Mutations in a minibinder against 30S ribosomal protein S23

The target is 30S ribosomal protein S23: MHIYSFEKLETWQKARMFRKDIYHLTRKFPKEEIFGLTSQLKRSASSIGDCLAEGSARVTPKDKAHFITIAYSSAIETINHIIGAYDLDYISEEEYVAYRLKLDELTNKLNALRKSILKN

The starting minibinder is: NDEEEEKEEARQLIRALLDIIAEIRFGQLKAADDDGDDEESDKADAIANAIVEILKPIILALAKSLQ

The two are predicted to dock like this:
Amino acid sequence: MHIYSFEKLETWQKARMFRKDIYHLTRKFPKEEIFGLTSQLKRSASSIGDCLAEGSARVTPKDKAHFITIAYSSAIETINHIIGAYDLDYISEEEYVAYRLKLDELTNKLNALRKSILKN
Amino acid sequence: NDEEEEKEEARQLIRALLDIIAEIRFGQLKAADDDGDDEESDKADAIANAIVEILKPIILALAKSLQ
């Protein structure tokens, strides 16, 4: 079985787990959010891993870094949605803190990955 | 009451600790834009990352106490 290079990236593995966490978290959101906050959260969380996978297929360091920047922007958008879920009382303080810390780890790893790609 | 006051103090402490993490990350981002010694930059990042890893379980424990 072939394993693509992005599957070996620790940052992608964290993004993969984070997507799963978001899908689980949003199951308790009100049904009126199906096409609102629930959809927006799932989309922005999924985009992190999607951009890492797409970037791995690009040839030049600048092109790869561009996709890392998009992944980073998607992580920031996800923070905004998590704040919204907290403000609307959809998630507890403990959940809010846990997800903010997961996103801190992701953004930190994305920044380090981008730095590494551009050094060479 | 005392229980509610303690919970509000815990919430304020959580906010302060999250702000410290944000300031640490902002400092790392600014340093990455500066031209400098790669070894010193990596060492500074390792120290910053270690500090954040110490703060995370404290923040999580505080948040759990509020449930």

All structures and binding effects here are computed rather than measured, and may be mistaken.

The first variant changes the binder from L to M at position 29 and L to V at position 66. L29, in helix 1, grazes target N111, while L66, in helix 2, rests against target E93. The variant scores about level with the starting sequence, which remains the parent. M29 lies against target Y72 and V66 keeps the E93 contact, so both positions seem to tolerate these hydrophobic replacements.

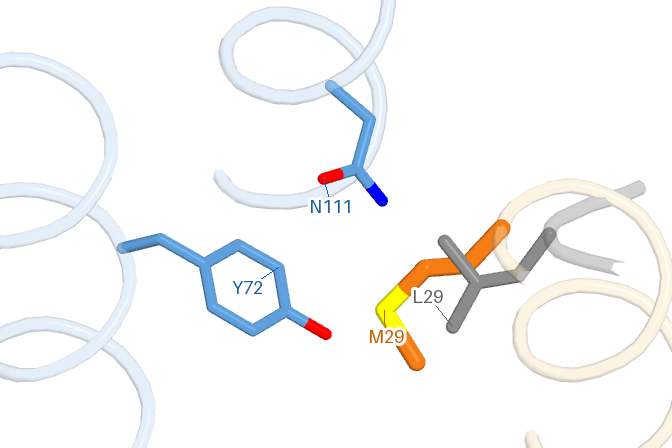
L to M at position 29 beside target Y72 and N111, with the old side chain gray, the new one orange and target residues blue. The close-ups each come from a single predicted structure, whose polar contacts are dashed; the discussion ignores those that don't recur across predictions.

Next come L to F at position 60 and K to Q at position 64, both in helix 2. Binder L60 sits against target A98 and L101, and K64 just reaches target E94. The pair is computed to be unfavorable and is dropped. Both new residues keep the old partners, while binder I59 gains contact with target L101 and binder Q67 hydrogen bonds to E94. These contacts do not explain the decline.

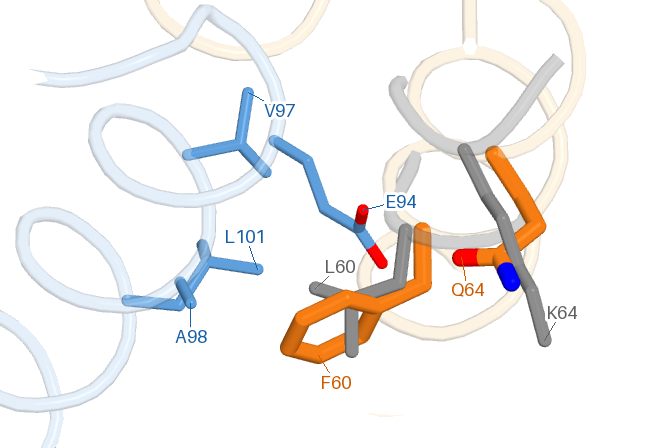
L to F at position 60 and K to Q at position 64, with target E94, V97, A98 and L101.

In helix 1, R to W at position 15 is paired with R to Q at position 25. Binder R15 brushes target Y86 and Y96, whereas R25 forms a salt bridge with target D104 and a hydrogen bond with target N108. This variant scores far below the parent sequence. It cannot be placed reliably on the target. Neutral glutamine cannot keep the salt bridge, a plausible cause, though the bulky tryptophan may contribute.

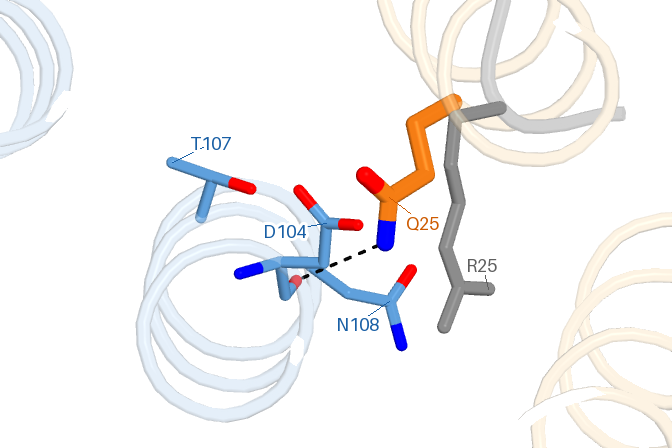
R to Q at position 25, with target D104, T107 and N108.

Another variant carries D to A at position 38 and N to S at position 49, in helix 2. Binder D38 lies against target K119, and N49 hydrogen bonds to target N108. The mutations are computed to be unfavorable. A38 has no lasting contact and S49 hardly reaches N108, suggesting that the smaller side chains fall short of their polar partners.

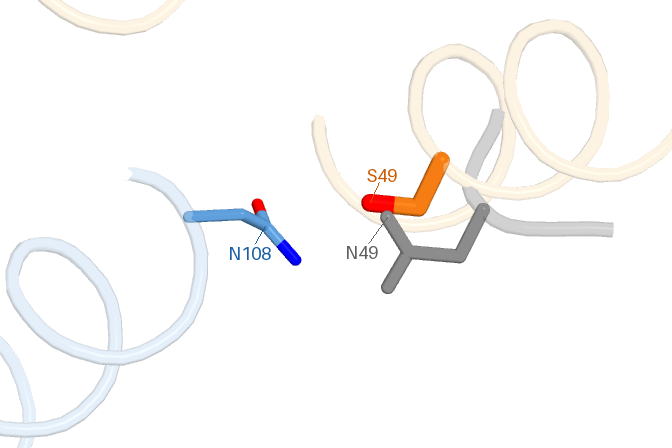
N to S at position 49, with target N108.

L to F at position 18 comes with A to D at position 22, both in helix 1. Binder L18 only skims target L101, and A22 has no consistent partner. The result scores above the parent sequence and replaces it. F18 nestles against target Y96, V97, R100 and L101, and D22 forms a salt bridge with R100. Further along, binder D33 pairs with target R114, and binder R25 gains a backbone hydrogen bond with target N111 while losing its packing on target D104. The ring probably covers this largely nonpolar patch better than leucine while the acid complements the arginine, but this variant cannot separate their effects.

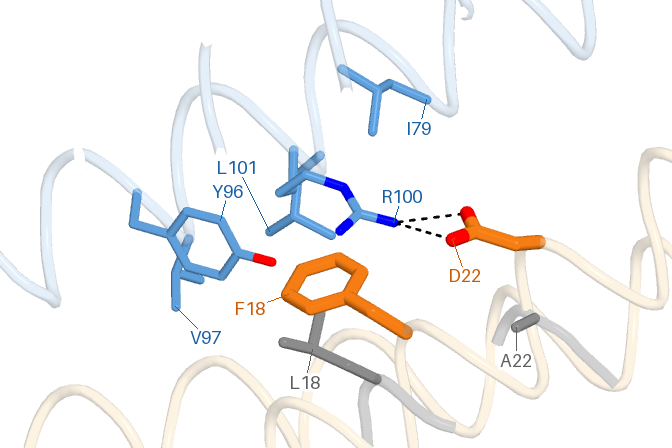
L to F at position 18 and A to D at position 22, with target I79, Y96, V97, R100 and L101.

The next mutations are R to I at position 15 and F to E at position 18. Binder R15 lightly touches target Y86, and F18 covers target Y96, V97, R100 and L101. Together they are computed to be strongly unfavorable, and the binder's placement becomes uncertain. A likely reason is that glutamate removes the ring's packing and puts a charge against nonpolar surface, a cost that nearby R100 apparently does not offset.

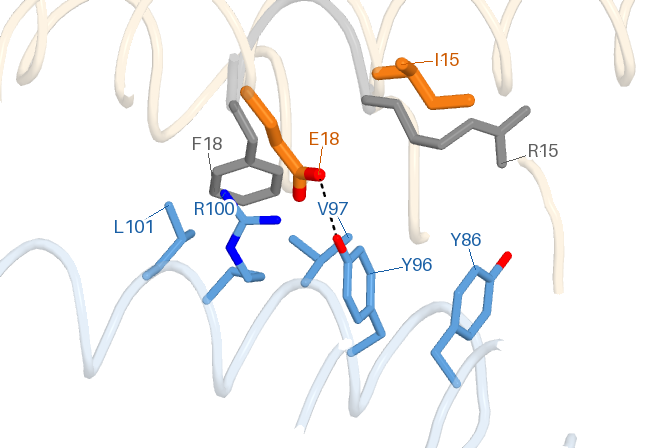
F to E at position 18 and R to I at position 15, with target Y86, Y96, V97, R100 and L101.

D to E at position 34, in the binder's connecting loop, accompanies A to L at position 63, in helix 2. D34 makes no lasting target contact, and A63 touches target V97. Scoring above the parent sequence, this variant becomes the new parent. L63 spans target E93, E94 and V97, while E34 stays free. Binder R11 and R15 gain salt bridges to target E93 and D87, respectively, although binder L60 leaves target L101. Leucine's reach over the valine and the glutamates' nonpolar stems is the likelier source of the gain, though it is not tested alone.

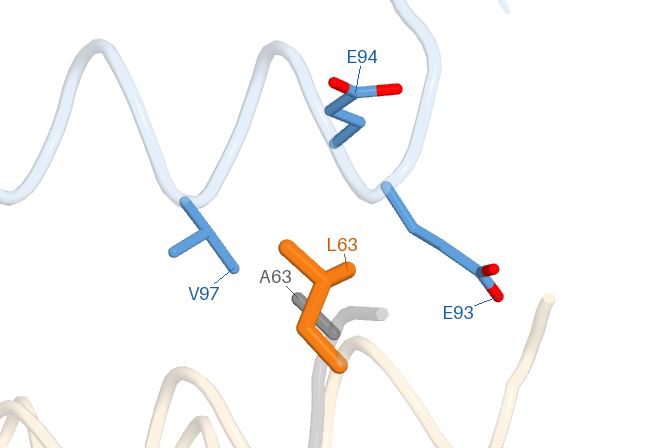
A to L at position 63, with target E93, E94 and V97.

A further variant combines L to E at position 29 with Q to R at position 67. Binder L29 now rests on target Y72 and N111, and the terminal Q67 grazes target E94. The combination scores below the parent sequence. E29 retains only Y72, and R67 finds no stable partner. Binder R25 and F26 also lose their backbone hydrogen bonds with N111 and Y72, so a charge at position 29 may unsettle this end of helix 1.

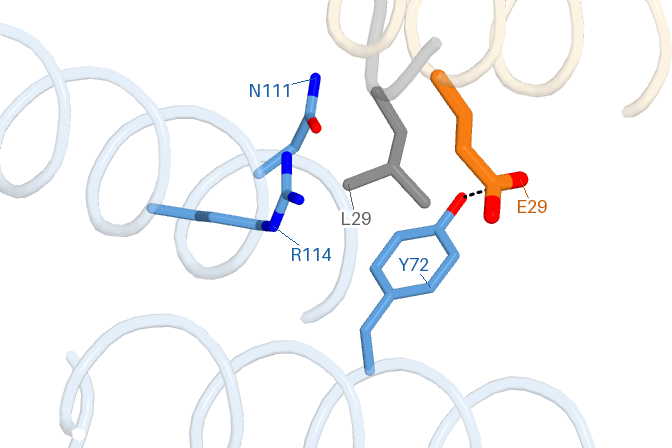
L to E at position 29, with target Y72, N111 and R114.

F to N at position 18 is then tried with L to E at position 29. Binder F18 occupies the patch of target Y96, V97, R100 and L101, and L29 contacts target Y72 and N111. This variant scores far below the parent sequence, with no dependable model of the complex. The previous variant also carries E29 and suffers less, which points to the small, polar asparagine as an added cost.

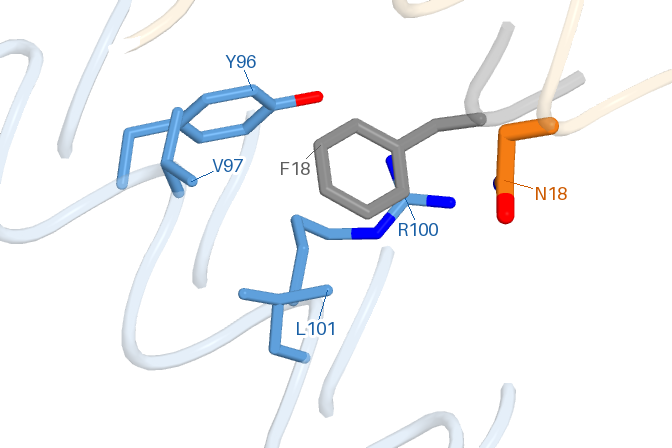
F to N at position 18, overlaid on the parent's pose, with target Y96, V97, R100 and L101.

In helix 2, D to E at position 38 is joined by P to A at position 57. Binder D38 leans on target K119, while P57 has no regular target contact. The pair is computed to be favorable, and both mutations enter the parent sequence. E38 adds a salt bridge to its packing against K119, and binder K56 gains packing against target D104. The longer acid probably reaches the lysine's charge more easily. A57 remains off the interface, but removing a proline may steady the helix, so either mutation could be responsible.

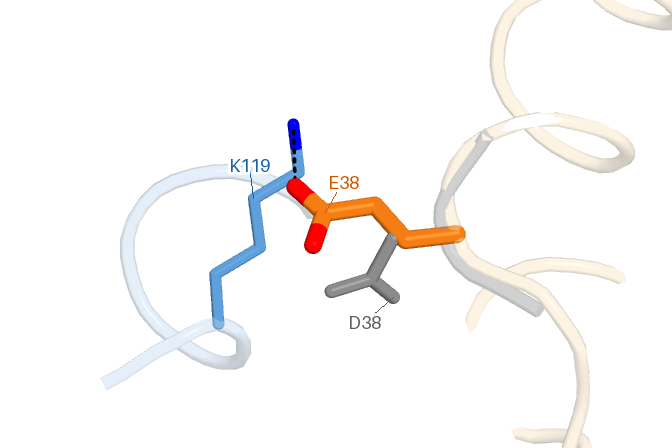
D to E at position 38, with target K119.

The following variant has F to Q at position 18 and R to F at position 25. Binder F18 sits on the patch around target V97, and R25 bonds with target D104, N108 and N111. It is computed to be highly unfavorable. No trustworthy placement emerges, presumably because a polar group now faces nonpolar surface while a nonpolar ring faces polar partners.

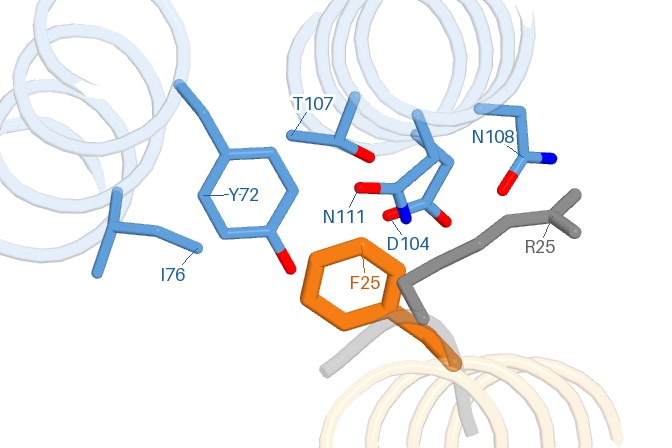
R to F at position 25, with target Y72, I76, D104, T107, N108 and N111.

F to Y at position 18 is combined with D to T at position 22. Binder F18 contacts target Y96, V97, R100 and L101, and D22 pairs with R100. The variant scores well below the parent sequence, and the binder shifts on the target. Y18 hydrogen bonds to R100 and keeps L101 but leaves Y96 and V97, while T22 loses the salt bridge. The added hydroxyl may draw the ring out of its seat, though the missing acid could matter as much.

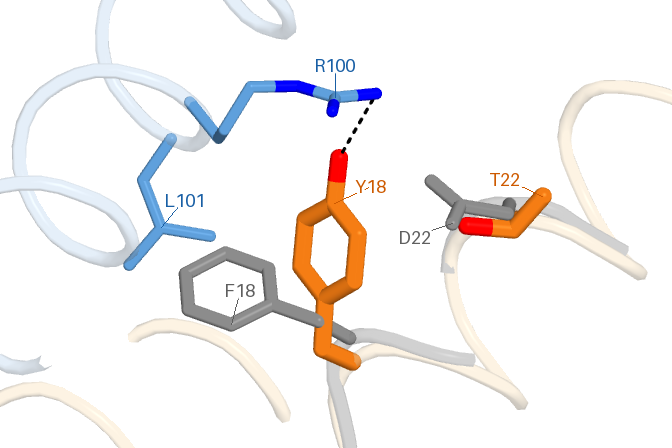
F to Y at position 18 and D to T at position 22, with target R100 and L101 and the old binder overlaid on the new pose.

Next, F to L at position 18 is made with L to Q at position 29. Binder F18 lies across target Y96, V97, R100 and L101, and L29 across target Y72 and N111. These mutations are computed to be strongly unfavorable. L18 reaches only Y96 and R100, while Q29 hydrogen bonds to Y72 but gives up N111. The new hydrogen bond apparently cannot make up for reduced packing at both sites.

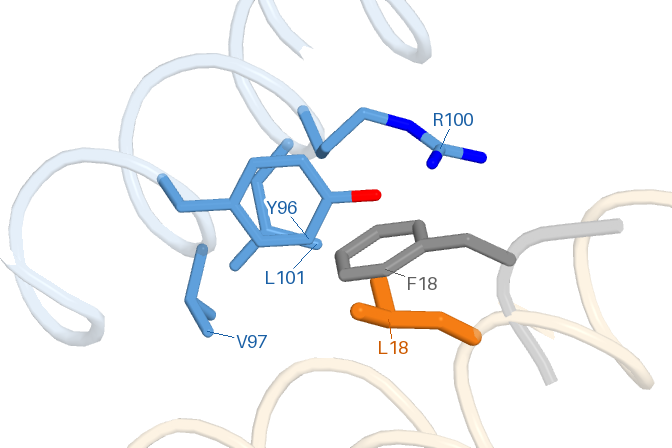
F to L at position 18, with target Y96, V97, R100 and L101.

F to L at position 18 also appears alongside E to K at position 8. Binder E8, early in helix 1, has no persistent target contact, and F18 holds the patch just described. This version scores below the parent sequence. K8 stays clear of the target, and L18 again misses target V97 and L101, which supports a benefit from the ring itself. The milder decline suggests that Q29 adds to the loss in the previous variant.

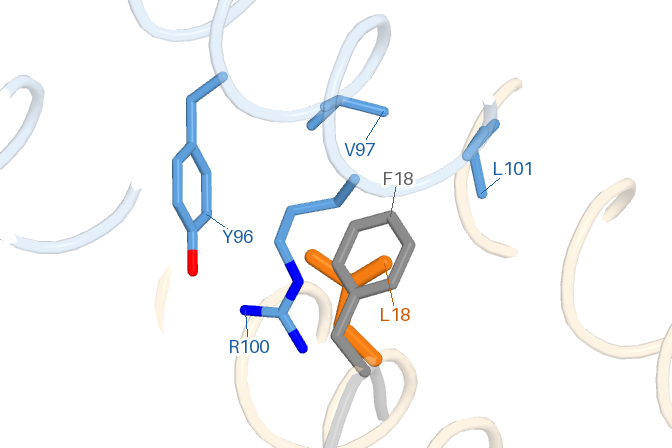
F to L at position 18, shown against target Y96, V97, R100 and L101.

Another pairing is F to I at position 26, in helix 1, and E to N at position 38. Binder F26 has a backbone hydrogen bond with target Y72, and E38 a salt bridge with target K119. The change is computed to be unfavorable. I26 only brushes Y72 and N38 loses contact, although binder D37 now meets target K115 and K119. The lost charge pair may explain the result, as may a local shift caused by the branched isoleucine.

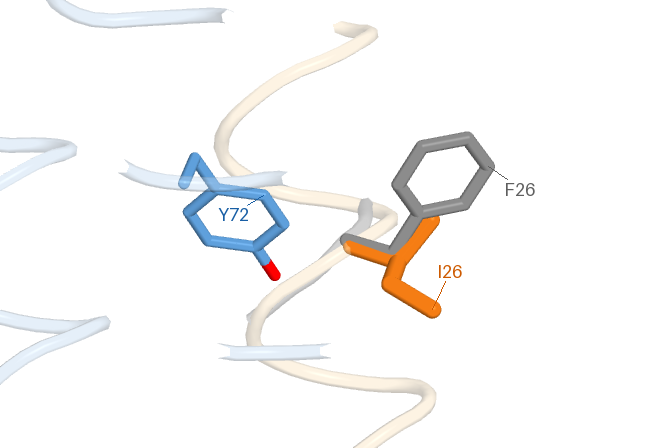
F to I at position 26, with target Y72.

I to M at position 14 goes with R to Y at position 25. In helix 1, binder I14 skims target E93, Y96 and V97, while R25 engages target D104, N108 and N111. The result scores far below the parent sequence. M14 stays peripheral. Y25 packs against D104 and N108 and keeps the backbone bond with N111, but lacks arginine's salt bridge and its hydrogen bond to N108. Target D104 also loses binder K56 and ends up near the like charge of binder D22, so poor charge matching is the likely problem.

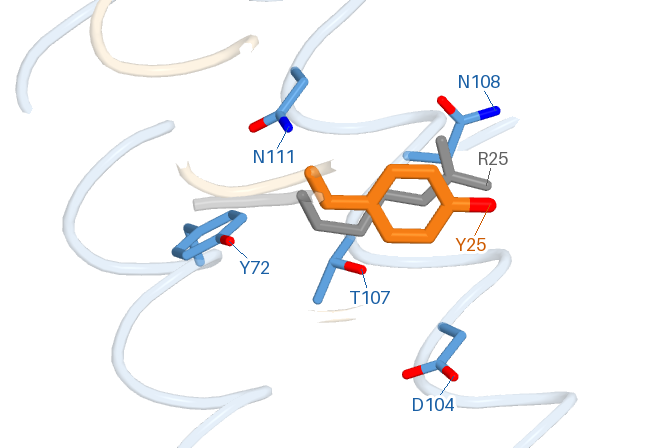
R to Y at position 25, with target Y72, D104, T107, N108 and N111.

Helix 2 then receives S to Y at position 41 and K to V at position 56. Binder S41 hydrogen bonds to target K115, and K56 lies along target L101 and forms a salt bridge with target D104. The variant is computed to be very unfavorable. Y41 merely rests on K115, V56 keeps only L101, and binder D45 loses its salt bridge to K115. Packing alone seems a poor substitute for these polar bonds.

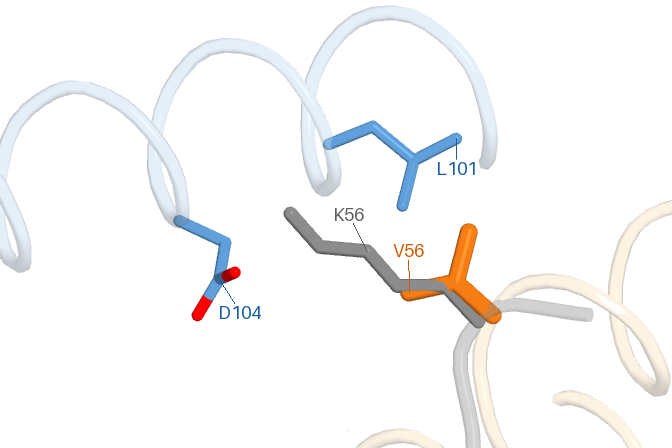
K to V at position 56, with target L101 and D104.

F to Y at position 18 is paired with R to K at position 25. Binder F18 covers the patch around target V97, and R25 links target D104, N108 and N111. The variant scores far below the parent sequence and has no reliable placement. Lysine keeps the charge but lacks arginine's broad hydrogen-bonding head, and tyrosine brings a hydroxyl to a mostly nonpolar site. Either difference could account for the result.

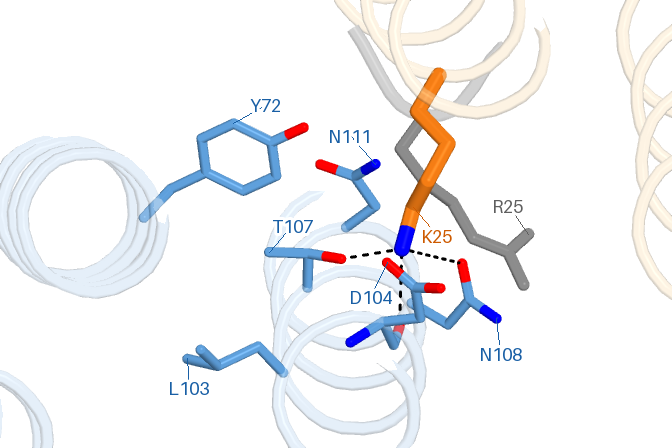
R to K at position 25, with target Y72, L103, D104, T107, N108 and N111.

The best design overall is: NDEEEEKEEARQLIRALFDIIDEIRFGQLKAADEDGDEEESDKADAIANAIVEILKAIILALLKSLQ

It carries L to F at position 18, A to D at position 22, D to E at positions 34 and 38, P to A at position 57 and A to L at position 63. It scores far above the starting sequence, and its interface is predicted with confidence.

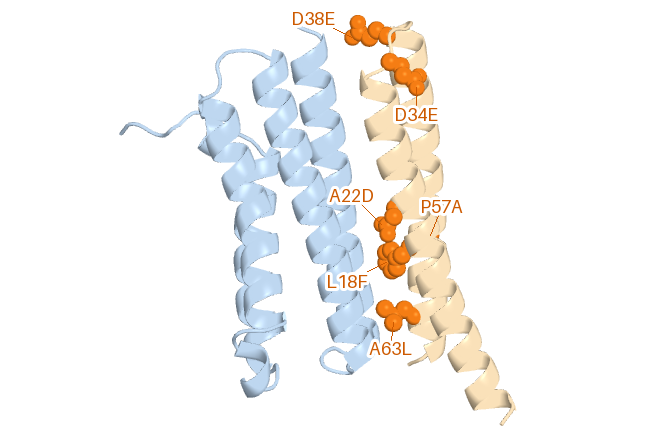
The final complex, with the target pale blue, the binder pale orange and side chains that differ from the start as orange spheres.

Against this target, the predictions favor nonpolar packing bordered by matched charges. On binder helix 1, they favor phenylalanine at position 18 for target Y96, V97, R100 and L101, aspartate at 22 for target R100, and arginine at 25 for target D104 and N108. Near target Y72, they favor keeping binder F26 and a hydrophobic residue, leucine or methionine, at 29. On helix 2, they favor glutamate at 38, serine at 41 and acids at 42 and 45 facing target K115 and K119, lysine at 56 for target D104, and leucine at 63 beside target V97.

The predictions disfavor polar or smaller residues at binder position 18, every tested replacement of R25, polar residues at 29, and removal of the charges at 22, 38 or 56. Because the mutations come in pairs, these preferences are inferences, best supported at positions 18 and 25.